# Designing a nanobody against a Micromonospora DF family protein

The target is a DF family (seleno)protein from Micromonospora.

Target sequence: MIEILYFDGCPNHEGLDGRIRSLLAAVGLDETITHRRIESEEEALAERFLGSPTVRVNGVDVDPDAASQSAYGLMCRVYATDDGLRGTPPDEWIVNALRRAATEPSGPTPRL

Starting nanobody, numbered sequentially along the chain: QVQLVESGGGLVQAGGSLRLSCAASGYTSDIHRMGWFRQAPGKEREGVAAMNLDSGTTLYADSVKGRFTISRDKGKNTVYLQMDSLKPEDTATYYCAAIHPYTGIDEPDHWGQGTQVTVSS

This is the structural model for those sequences.
Amino acid sequence: MIEILYFDGCPNHEGLDGRIRSLLAAVGLDETITHRRIESEEEALAERFLGSPTVRVNGVDVDPDAASQSAYGLMCRVYATDDGLRGTPPDEWIVNALRRAATEPSGPTPRL
Amino acid sequence: QVQLVESGGGLVQAGGSLRLSCAASGYTSDIHRMGWFRQAPGKEREGVAAMNLDSGTTLYADSVKGRFTISRDKGKNTVYLQMDSLKPEDTATYYCAAIHPYTGIDEPDHWGQGTQVTVSS
């Protein structure tokens, strides 16, 4: 399950649904995309919202460094990438999260 | 209504260090982040470091992580960029920028005039 969390005051989520659908097609997946509007500072804190947009795959943020960040709020998000600071996650992070989710075991447990 | 003043640029040999400063003045109450951007000749401007002024949380572009450190002067709207282990590819004009909560990092609201950093091999 893919979630796009966003804040109306920040335009950066515009077009992100289309980007993610293209990435799903490229990796051969058919997943539900849920859009979730964050409307208050209280909701941002409760959702651990690091700013707009936030992309989660099975509840896990696509930014590999998200766990070290704690500045929650109604704001545009900043992503630290190898191409500099960006307002949306790079395609690579989304693809990696999608591929990891597709390979998670739902069948027999692997042997040690 | 916000003025940003950078200082500390210069010429340094590879492996060296520089410390940039940026002082913000004027109406600063709506500034949520301050950041450092750079632009090399023939390249697009890129954000390299940013600080959330409410939490103190910092973020770095992967190209500078571990070498650059953004910090601030407590009680003043001054941020610093400590640049260590400088490489020729760090040569650029460095800009300080201020970002409001409703504006993304890709188009900051206020800019300084820039300071040149040149790293010789």
């Amino acid at each position: 399950m893919i979630e796009i969390l966003y804040f109306d005051g920040c335009p950066n989520h515009e077009g992100l649904d289309g980007r993610i659908r293209s990435l799903l097609a490229a990796v051969g997946l058919d997943e539900t995309i849920t859009h979730r509007r964050i409307e208050s500072e209280e909701e941002a804190l409760a959702e651990r919202f690091l700013g707009s947009p936030t992309v989660r795959v099975n509840g896990v943020d696509v930014d590999p460094d998200a766990a070290s960040q704690s500045a929650y709020g109604l704001m545009c998000r900043v992503y630290a990438t190898d191409d500099g600071l960006r307002g949306t996650p790079p395609d690579e992070w989304i693809v990696n999260a999608l591929r990891r989710a597709a390979t998670e075991p739902s069948g027999p447990t692997p042997r040690l | 209504q916000v003025q940003l003043v950078e200082s500390g640029g210069g010429l340094v040999q590879a492996g060296g260090s520089l410390r940039l400063s940026c002082a913000a003045s004027g109406y600063t109450s709506d500034i949520h982040r301050m950041g450092w951007f750079r632009q090399a000749p023939g390249k697009e401007r890129e954000g390299v470091a940013a600080m959330n002024l409410d939490s103190g949380t910092t973020l770095y572009a992967d190209s500078v992580k571990g070498r650059f450190t953004i910090s601030r002067d407590k009680g003043k709207n001054t941020v610093y960029l400590q640049m260590d282990s400088l490489k020729p590819e760090d040569t650029a004009t460095y800009y300080c920028a201020a970002i409001h909560p409703y504006t993304g990092i890709d188009e900051p609201d206020h800019w300084g005039q820039g300071t040149q950093v040149t790293v010789s091999s």

All structures and binding outcomes here are computed predictions rather than measurements.

## Round 1: positions 102 and 105

The nanobody's CDR3 takes phenylalanine in place of Tyr102 and valine in place of Ile105. Predicted binding is far weaker, so the starting design remains the incumbent, the best so far.

Tyr102 rests against the target's Phe7 and Gly9, and Ile105 against its Val78, Leu85 and Arg86. The variant cannot be placed reliably on the target. It loses only a hydroxyl and a methyl group, and this round cannot say which matters.

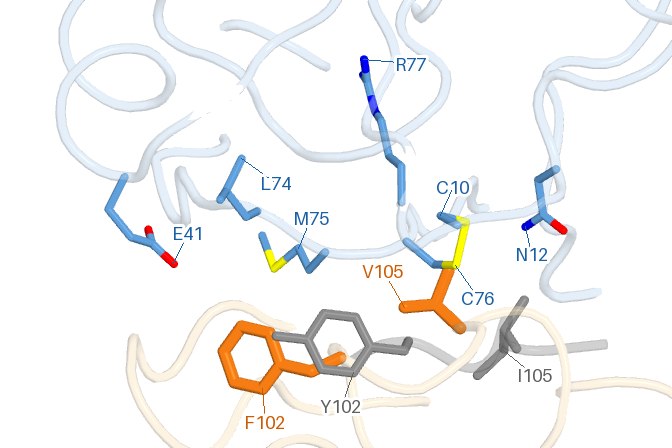
Phe102 and Val105, overlaid on the earlier pose near target Asn12, Met75 and Cys76, with old side chains gray, new ones orange and target residues blue. The close-ups each come from a single predicted structure, whose polar contacts are dashed; the discussion ignores those that don't recur across predictions.

## Round 2: positions 57 and 107

Serine in place of CDR2's Thr57, with aspartate in place of CDR3's Glu107, is predicted to stabilize the complex. This becomes the incumbent.

Both mutations shorten a side chain while keeping its chemistry. Position 57 only grazes the target's Ala71 before and after, and 107 makes no lasting contact, so the contacts leave the gain unexplained.

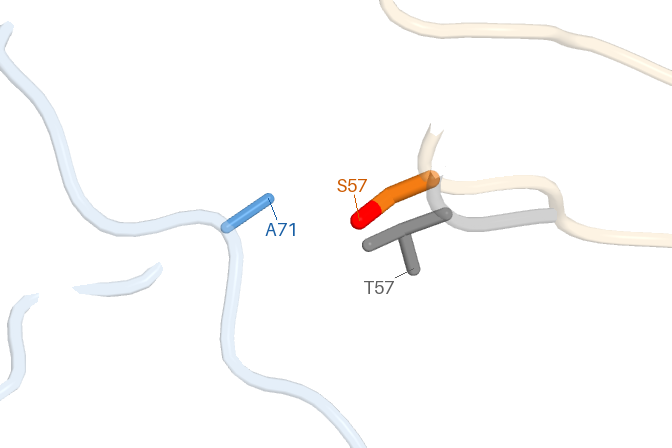
Serine in place of Thr57, beside target Ala71.

## Round 3: position 104

With serine in place of Gly104 in CDR3, predicted binding is stronger, and the mutation is kept.

Glycine merely brushes the target's Asn12 and Cys76, whereas serine hydrogen bonds to Asn12. A small polar side chain suits that amide, and the new bond probably explains the gain. It comes despite the loss of a backbone hydrogen bond between framework Asp62 and target Thr81.

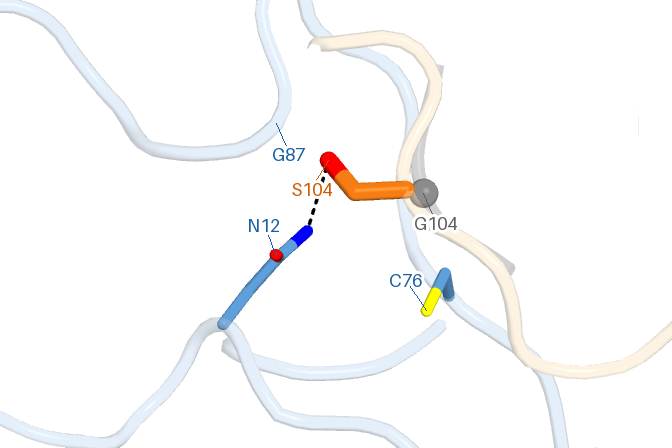
Serine in place of Gly104, with target Asn12, Cys76 and Gly87.

## Round 4: positions 57 and 102

Glycine in place of Ser57 and arginine in place of Tyr102 are together predicted to be harmful. The incumbent stays.

Glycine gives up the faint touch on target Ala71, while arginine lies against target Phe7 and Gly9 as tyrosine did. The nanobody's Pro101 even gains contact with target Met75 and a backbone hydrogen bond to Cys76. Extra flexibility or the new charge could be responsible, but the contacts offer no clear cause.

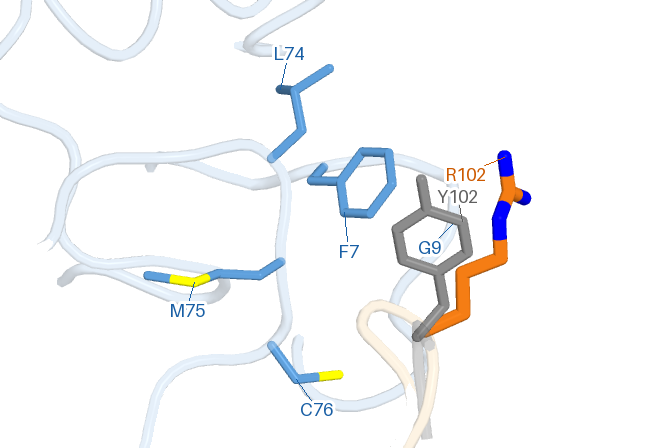
Arginine in place of Tyr102, near target Phe7 and Gly9.

## Round 5: position 33

CDR1 receives threonine in place of Arg33. Predicted binding is weaker, and arginine is retained.

Arg33 hydrogen bonds to the backbone of target Cys76 and leans on Val78, while threonine makes no persistent contact. The position seems to need arginine's long arm and hydrogen-bonding tip.

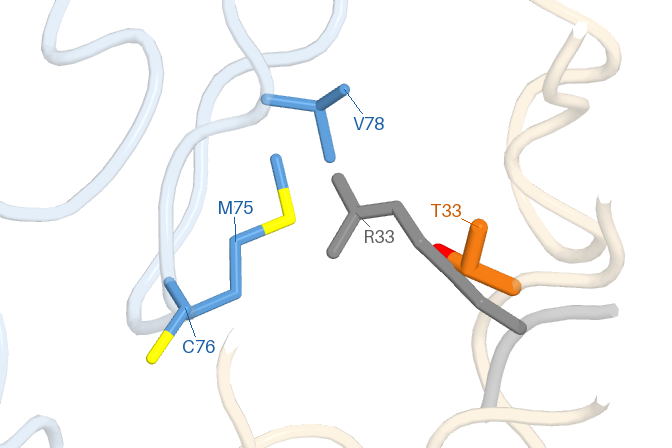
Threonine in place of Arg33, with target Met75, Cys76 and Val78.

## Round 6: positions 33 and 104

Tyrosine in place of Arg33 and asparagine in place of Ser104 are predicted to destabilize the complex severely. Neither is adopted.

The original residues hydrogen bond to the target's Cys76 backbone and to Asn12, respectively. Both replacements can form hydrogen bonds, but with different geometry. No dependable binding arrangement emerges, so the damage cannot be assigned to either.

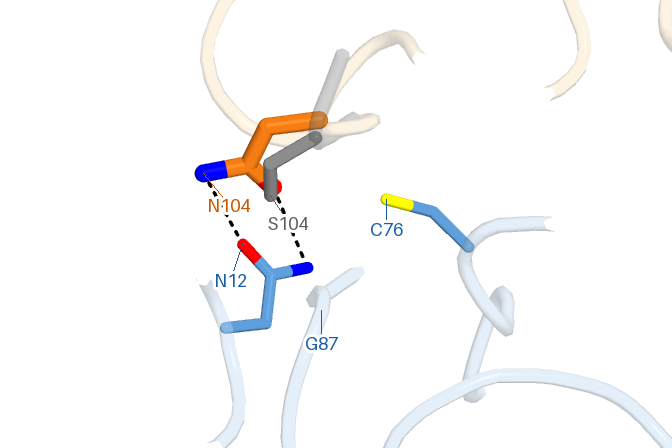
Asparagine in place of Ser104, near target Asn12, Cys76 and Gly87.

## Round 7: positions 57, 104 and 105

This variant has asparagine in place of Ser57, tyrosine in place of Ser104 and valine in place of Ile105. Predicted binding is much weaker, and the incumbent holds.

Ser57 is marginal, but Ser104 bonds to target Asn12 and Ile105 sits against target Val78, Leu85 and Arg86. A bulky ring might crowd the first site and valine might underfill the second, though the variant's position is too uncertain to tell.

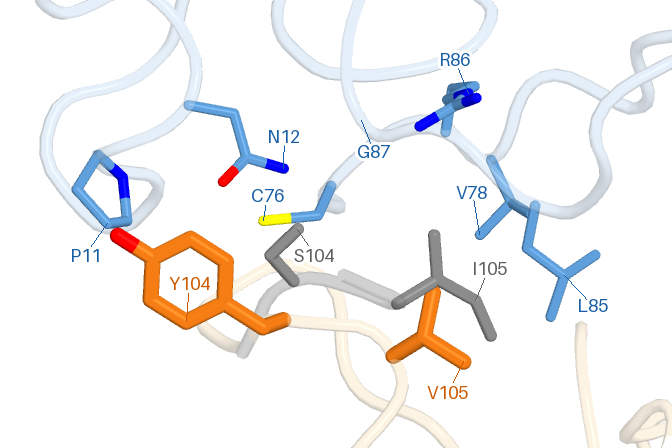
Tyr104 and Val105 replacing serine and isoleucine, with target Asn12, Val78, Leu85 and Arg86.

## Round 8: positions 104 and 105

Leucine in place of Ser104, alongside methionine in place of Ile105, is predicted to be very harmful. The pair is discarded.

Leucine's side chain cannot hydrogen bond to target Asn12, and methionine puts a flexible, unbranched chain where isoleucine meets target Val78 and Leu85. Either could matter, and the prediction yields no trustworthy complex to inspect.

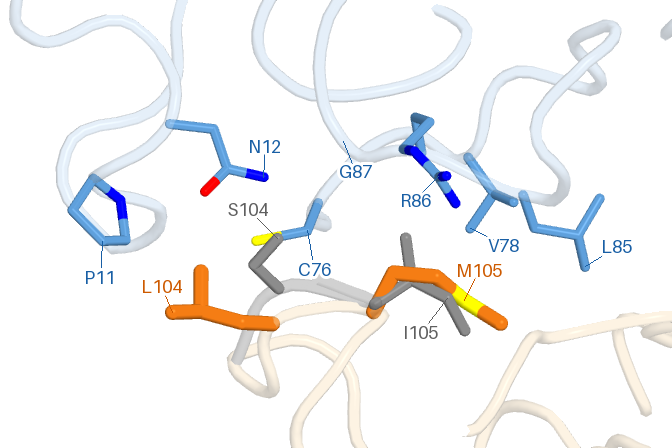
Leu104 and Met105 replacing serine and isoleucine, with target Asn12, Val78, Leu85 and Arg86.

## Round 9: positions 52 and 102

Serine in place of CDR2's Asn52 and asparagine in place of Tyr102 leave predicted binding about the same. The incumbent is unchanged.

Position 52 loses a glancing contact with target Met75, and 102 keeps target Gly9 but leaves Phe7. Meanwhile, the nanobody's Asp62 and Pro101 gain backbone hydrogen bonds to target Thr81 and Cys76, and Pro101 meets Met75. Either these changes offset each other or the ring at 102 contributes little.

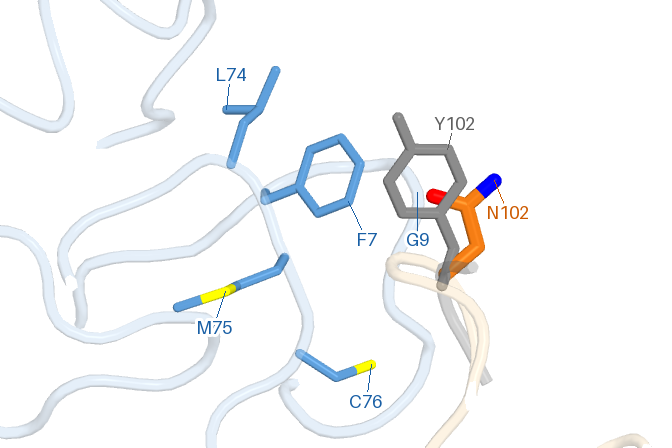
Asparagine in place of Tyr102, near target Phe7 and Gly9.

## Round 10: position 102

On its own, phenylalanine in place of Tyr102 is predicted to be harmless. With nothing gained, tyrosine stays.

Both rings lie against target Phe7 and Gly9, so the hydroxyl appears dispensable. That points to Val105 as the likelier problem in round 1, although the surrounding sequence has since changed.

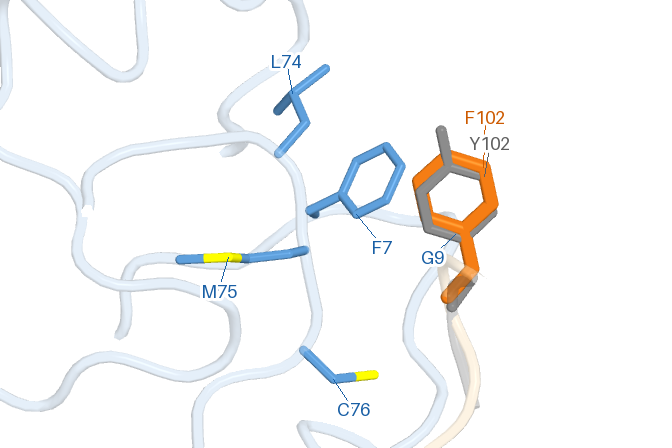
Phenylalanine in place of Tyr102, beside target Phe7 and Gly9.

## Round 11: positions 105 and 106

With valine in place of Ile105 and proline in place of Asp106, predicted binding is drastically weaker. Both are dropped.

Next to Ile105's hydrophobic contacts, Asp106 rests on target Arg86 and hydrogen bonds to the Gly87 backbone. Proline lacks both a polar side chain and a backbone NH, so it is poorly equipped for that role. Valine is also suspect, and the variant finds no convincing fit.

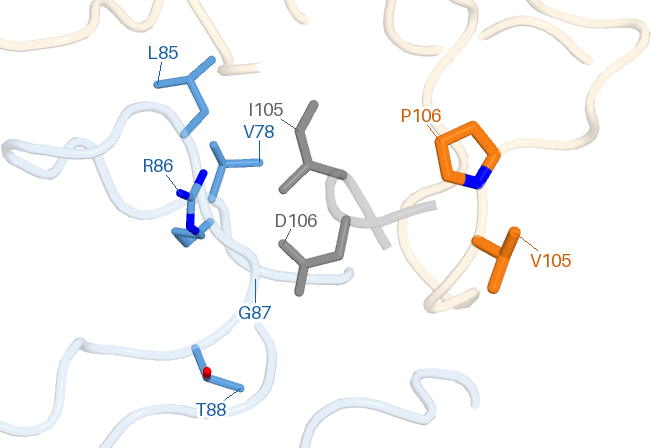
Val105 and Pro106, overlaid on the earlier pose near target Val78, Leu85, Arg86 and Gly87.

## Round 12: positions 99, 101 and 103

CDR3 takes methionine in place of Ile99, alanine in place of Pro101 and isoleucine in place of Thr103. The combination is predicted to be helpful and becomes the incumbent.

Ala101 forms a backbone hydrogen bond with target Cys76, which the incumbent's proline did not hold steadily. Position 99 still makes no sustained contact, and 103 still skims Cys76. The nanobody's Asp62 gains hydrogen bonds to the backbone of target Thr81 and Asp82, and its like-charge encounter with Asp82 eases. The loop may sit better, but no single mutation can claim the credit.

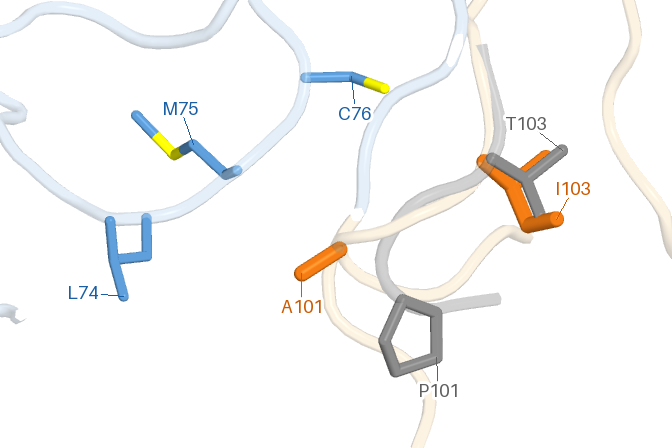
Ala101 and Ile103 replacing proline and threonine, with target Leu74, Met75 and Cys76.

## Round 13: positions 101 and 106

Phenylalanine in place of Ala101 and tryptophan in place of Asp106 are predicted to destabilize the complex greatly, so the incumbent stands.

The original residues hydrogen bond to the target's backbone at Cys76 and Gly87. Large rings may obstruct such close approaches, but that is an inference, since the variant's placement is unreliable.

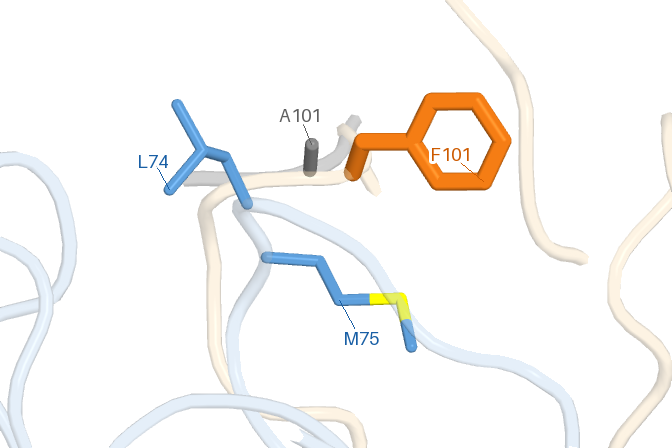
Phenylalanine in place of Ala101, overlaid on the earlier pose near target Leu74 and Met75.

## Round 14: positions 104 and 105

Predicted binding is far weaker with tyrosine in place of Ser104 and methionine in place of Ile105. Neither carries forward.

As in rounds 7 and 8, the serine that bonds to target Asn12 changes together with the isoleucine beside target Val78, and no credible complex results. Their separate effects remain unresolved.

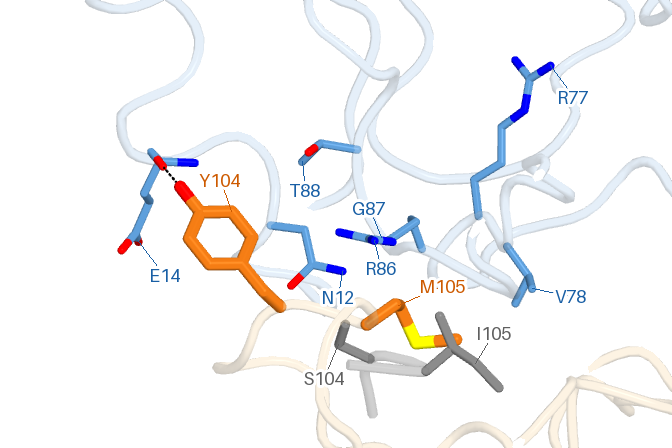
Tyr104 and Met105 replacing serine and isoleucine, with target Asn12, Val78 and Arg86.

## Round 15: positions 32 and 102

Leucine in place of CDR1's His32, with serine in place of Tyr102, makes predicted binding stronger. This is the new incumbent.

Like histidine, leucine sits against target Met75, and its nonpolar side chain may suit methionine better. Ser102 keeps target Gly9 but gives up Phe7, and framework Lys65 loses its salt bridge to target Asp65. Neither lost contact appears essential, though the gain belongs to the two mutations jointly.

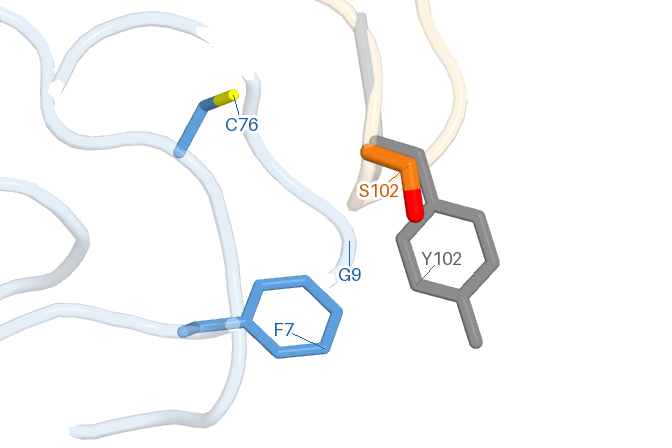
Serine in place of Tyr102, with target Phe7, Gly9 and Cys76.

## Round 16: positions 32 and 57

Threonine in place of Leu32 and lysine in place of Ser57 are predicted to be strongly harmful, and the incumbent remains.

The shorter, more polar threonine loses leucine's contact with target Met75. Lysine adds a charge yet only grazes target Ser70 and Ala71. The lost packing is a plausible cause, but lysine may contribute.

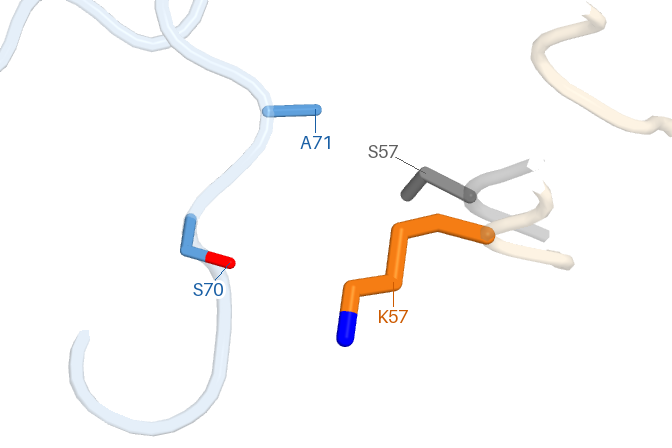
Lysine in place of Ser57, near target Ser70 and Ala71.

## Round 17: positions 33 and 59

The nanobody gets glutamine in place of Arg33 and asparagine in place of CDR2's Leu59. Predicted binding is weaker, so both are rejected.

Glutamine loses the hydrogen bond to target Cys76 and only skims that residue and Val78, echoing round 5. Asn59 still touches Val78, but a polar amide is probably a poorer partner for valine than leucine is.

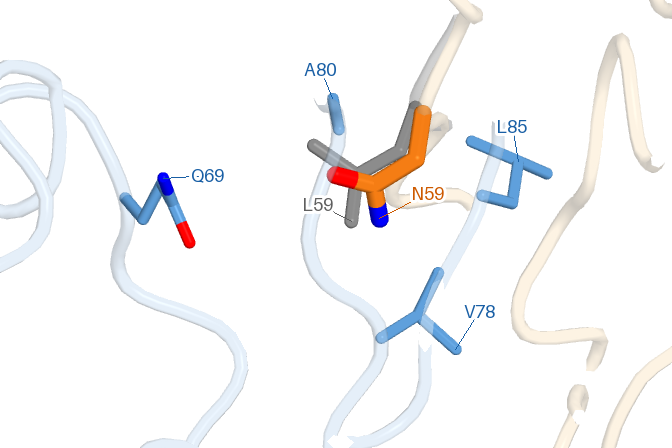
Asparagine in place of Leu59, with target Gln69, Val78, Ala80 and Leu85.

## Round 18: position 105

Leucine in place of Ile105 is predicted to destabilize the complex sharply. Isoleucine stays.

Simply moving a branch leaves the nanobody without a reliable fit. The target surface formed by Val78, Leu85 and Arg86, or the nanobody loop itself, seems to need isoleucine's particular shape. That fits the poor predictions for every variant carrying valine or methionine here.

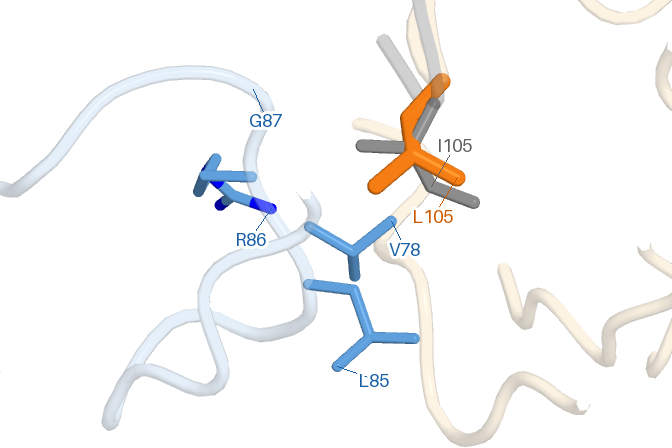
Leucine in place of Ile105, with target Val78, Leu85, Arg86 and Gly87.

## What this target wants from a binder

The best design overall comes from round 15 and includes the mutations from rounds 2, 3 and 12. Its modelled interface is confident, and its predicted binding is far stronger than the starting nanobody's.

Final sequence: QVQLVESGGGLVQAGGSLRLSCAASGYTSDILRMGWFRQAPGKEREGVAAMNLDSGSTLYADSVKGRFTISRDKGKNTVYLQMDSLKPEDTATYYCAAMHASISIDDPDHWGQGTQVTVSS

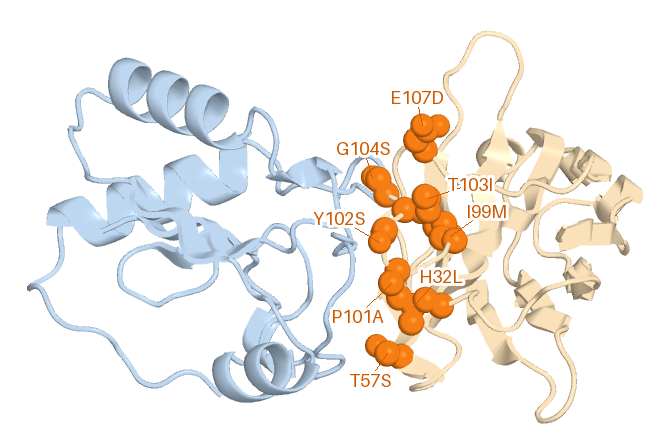
The final complex, with the target pale blue, the nanobody pale orange and side chains that differ from the start as orange spheres.

The predictions favor hydrophobic contact around the target's Val78 and Met75. Val78 is covered by the nanobody's Ile105, Leu59 and the arm of Arg33, while Met75 meets Leu32 and Ala101. Isoleucine at 105 is the clearest preference.

They also favor well-placed hydrogen bonds: from the nanobody's small, polar Ser104 to target Asn12, and from its Arg33, Ala101 and Asp106 to the target's backbone at Cys76 and Gly87. The unmutated framework adds backbone bonds, pairing Gly47 with target Leu85 and Asp62 with target Thr81. Position 102 is more forgiving and needs no aromatic ring.

The clearest things to avoid are replacing Ile105, even conservatively, and shortening Arg33. Bulky residues at 101, 104 or 106, proline at 106, threonine at 32, asparagine at 59 and arginine at 102 also appear in variants with weaker predicted binding, though only alongside other mutations.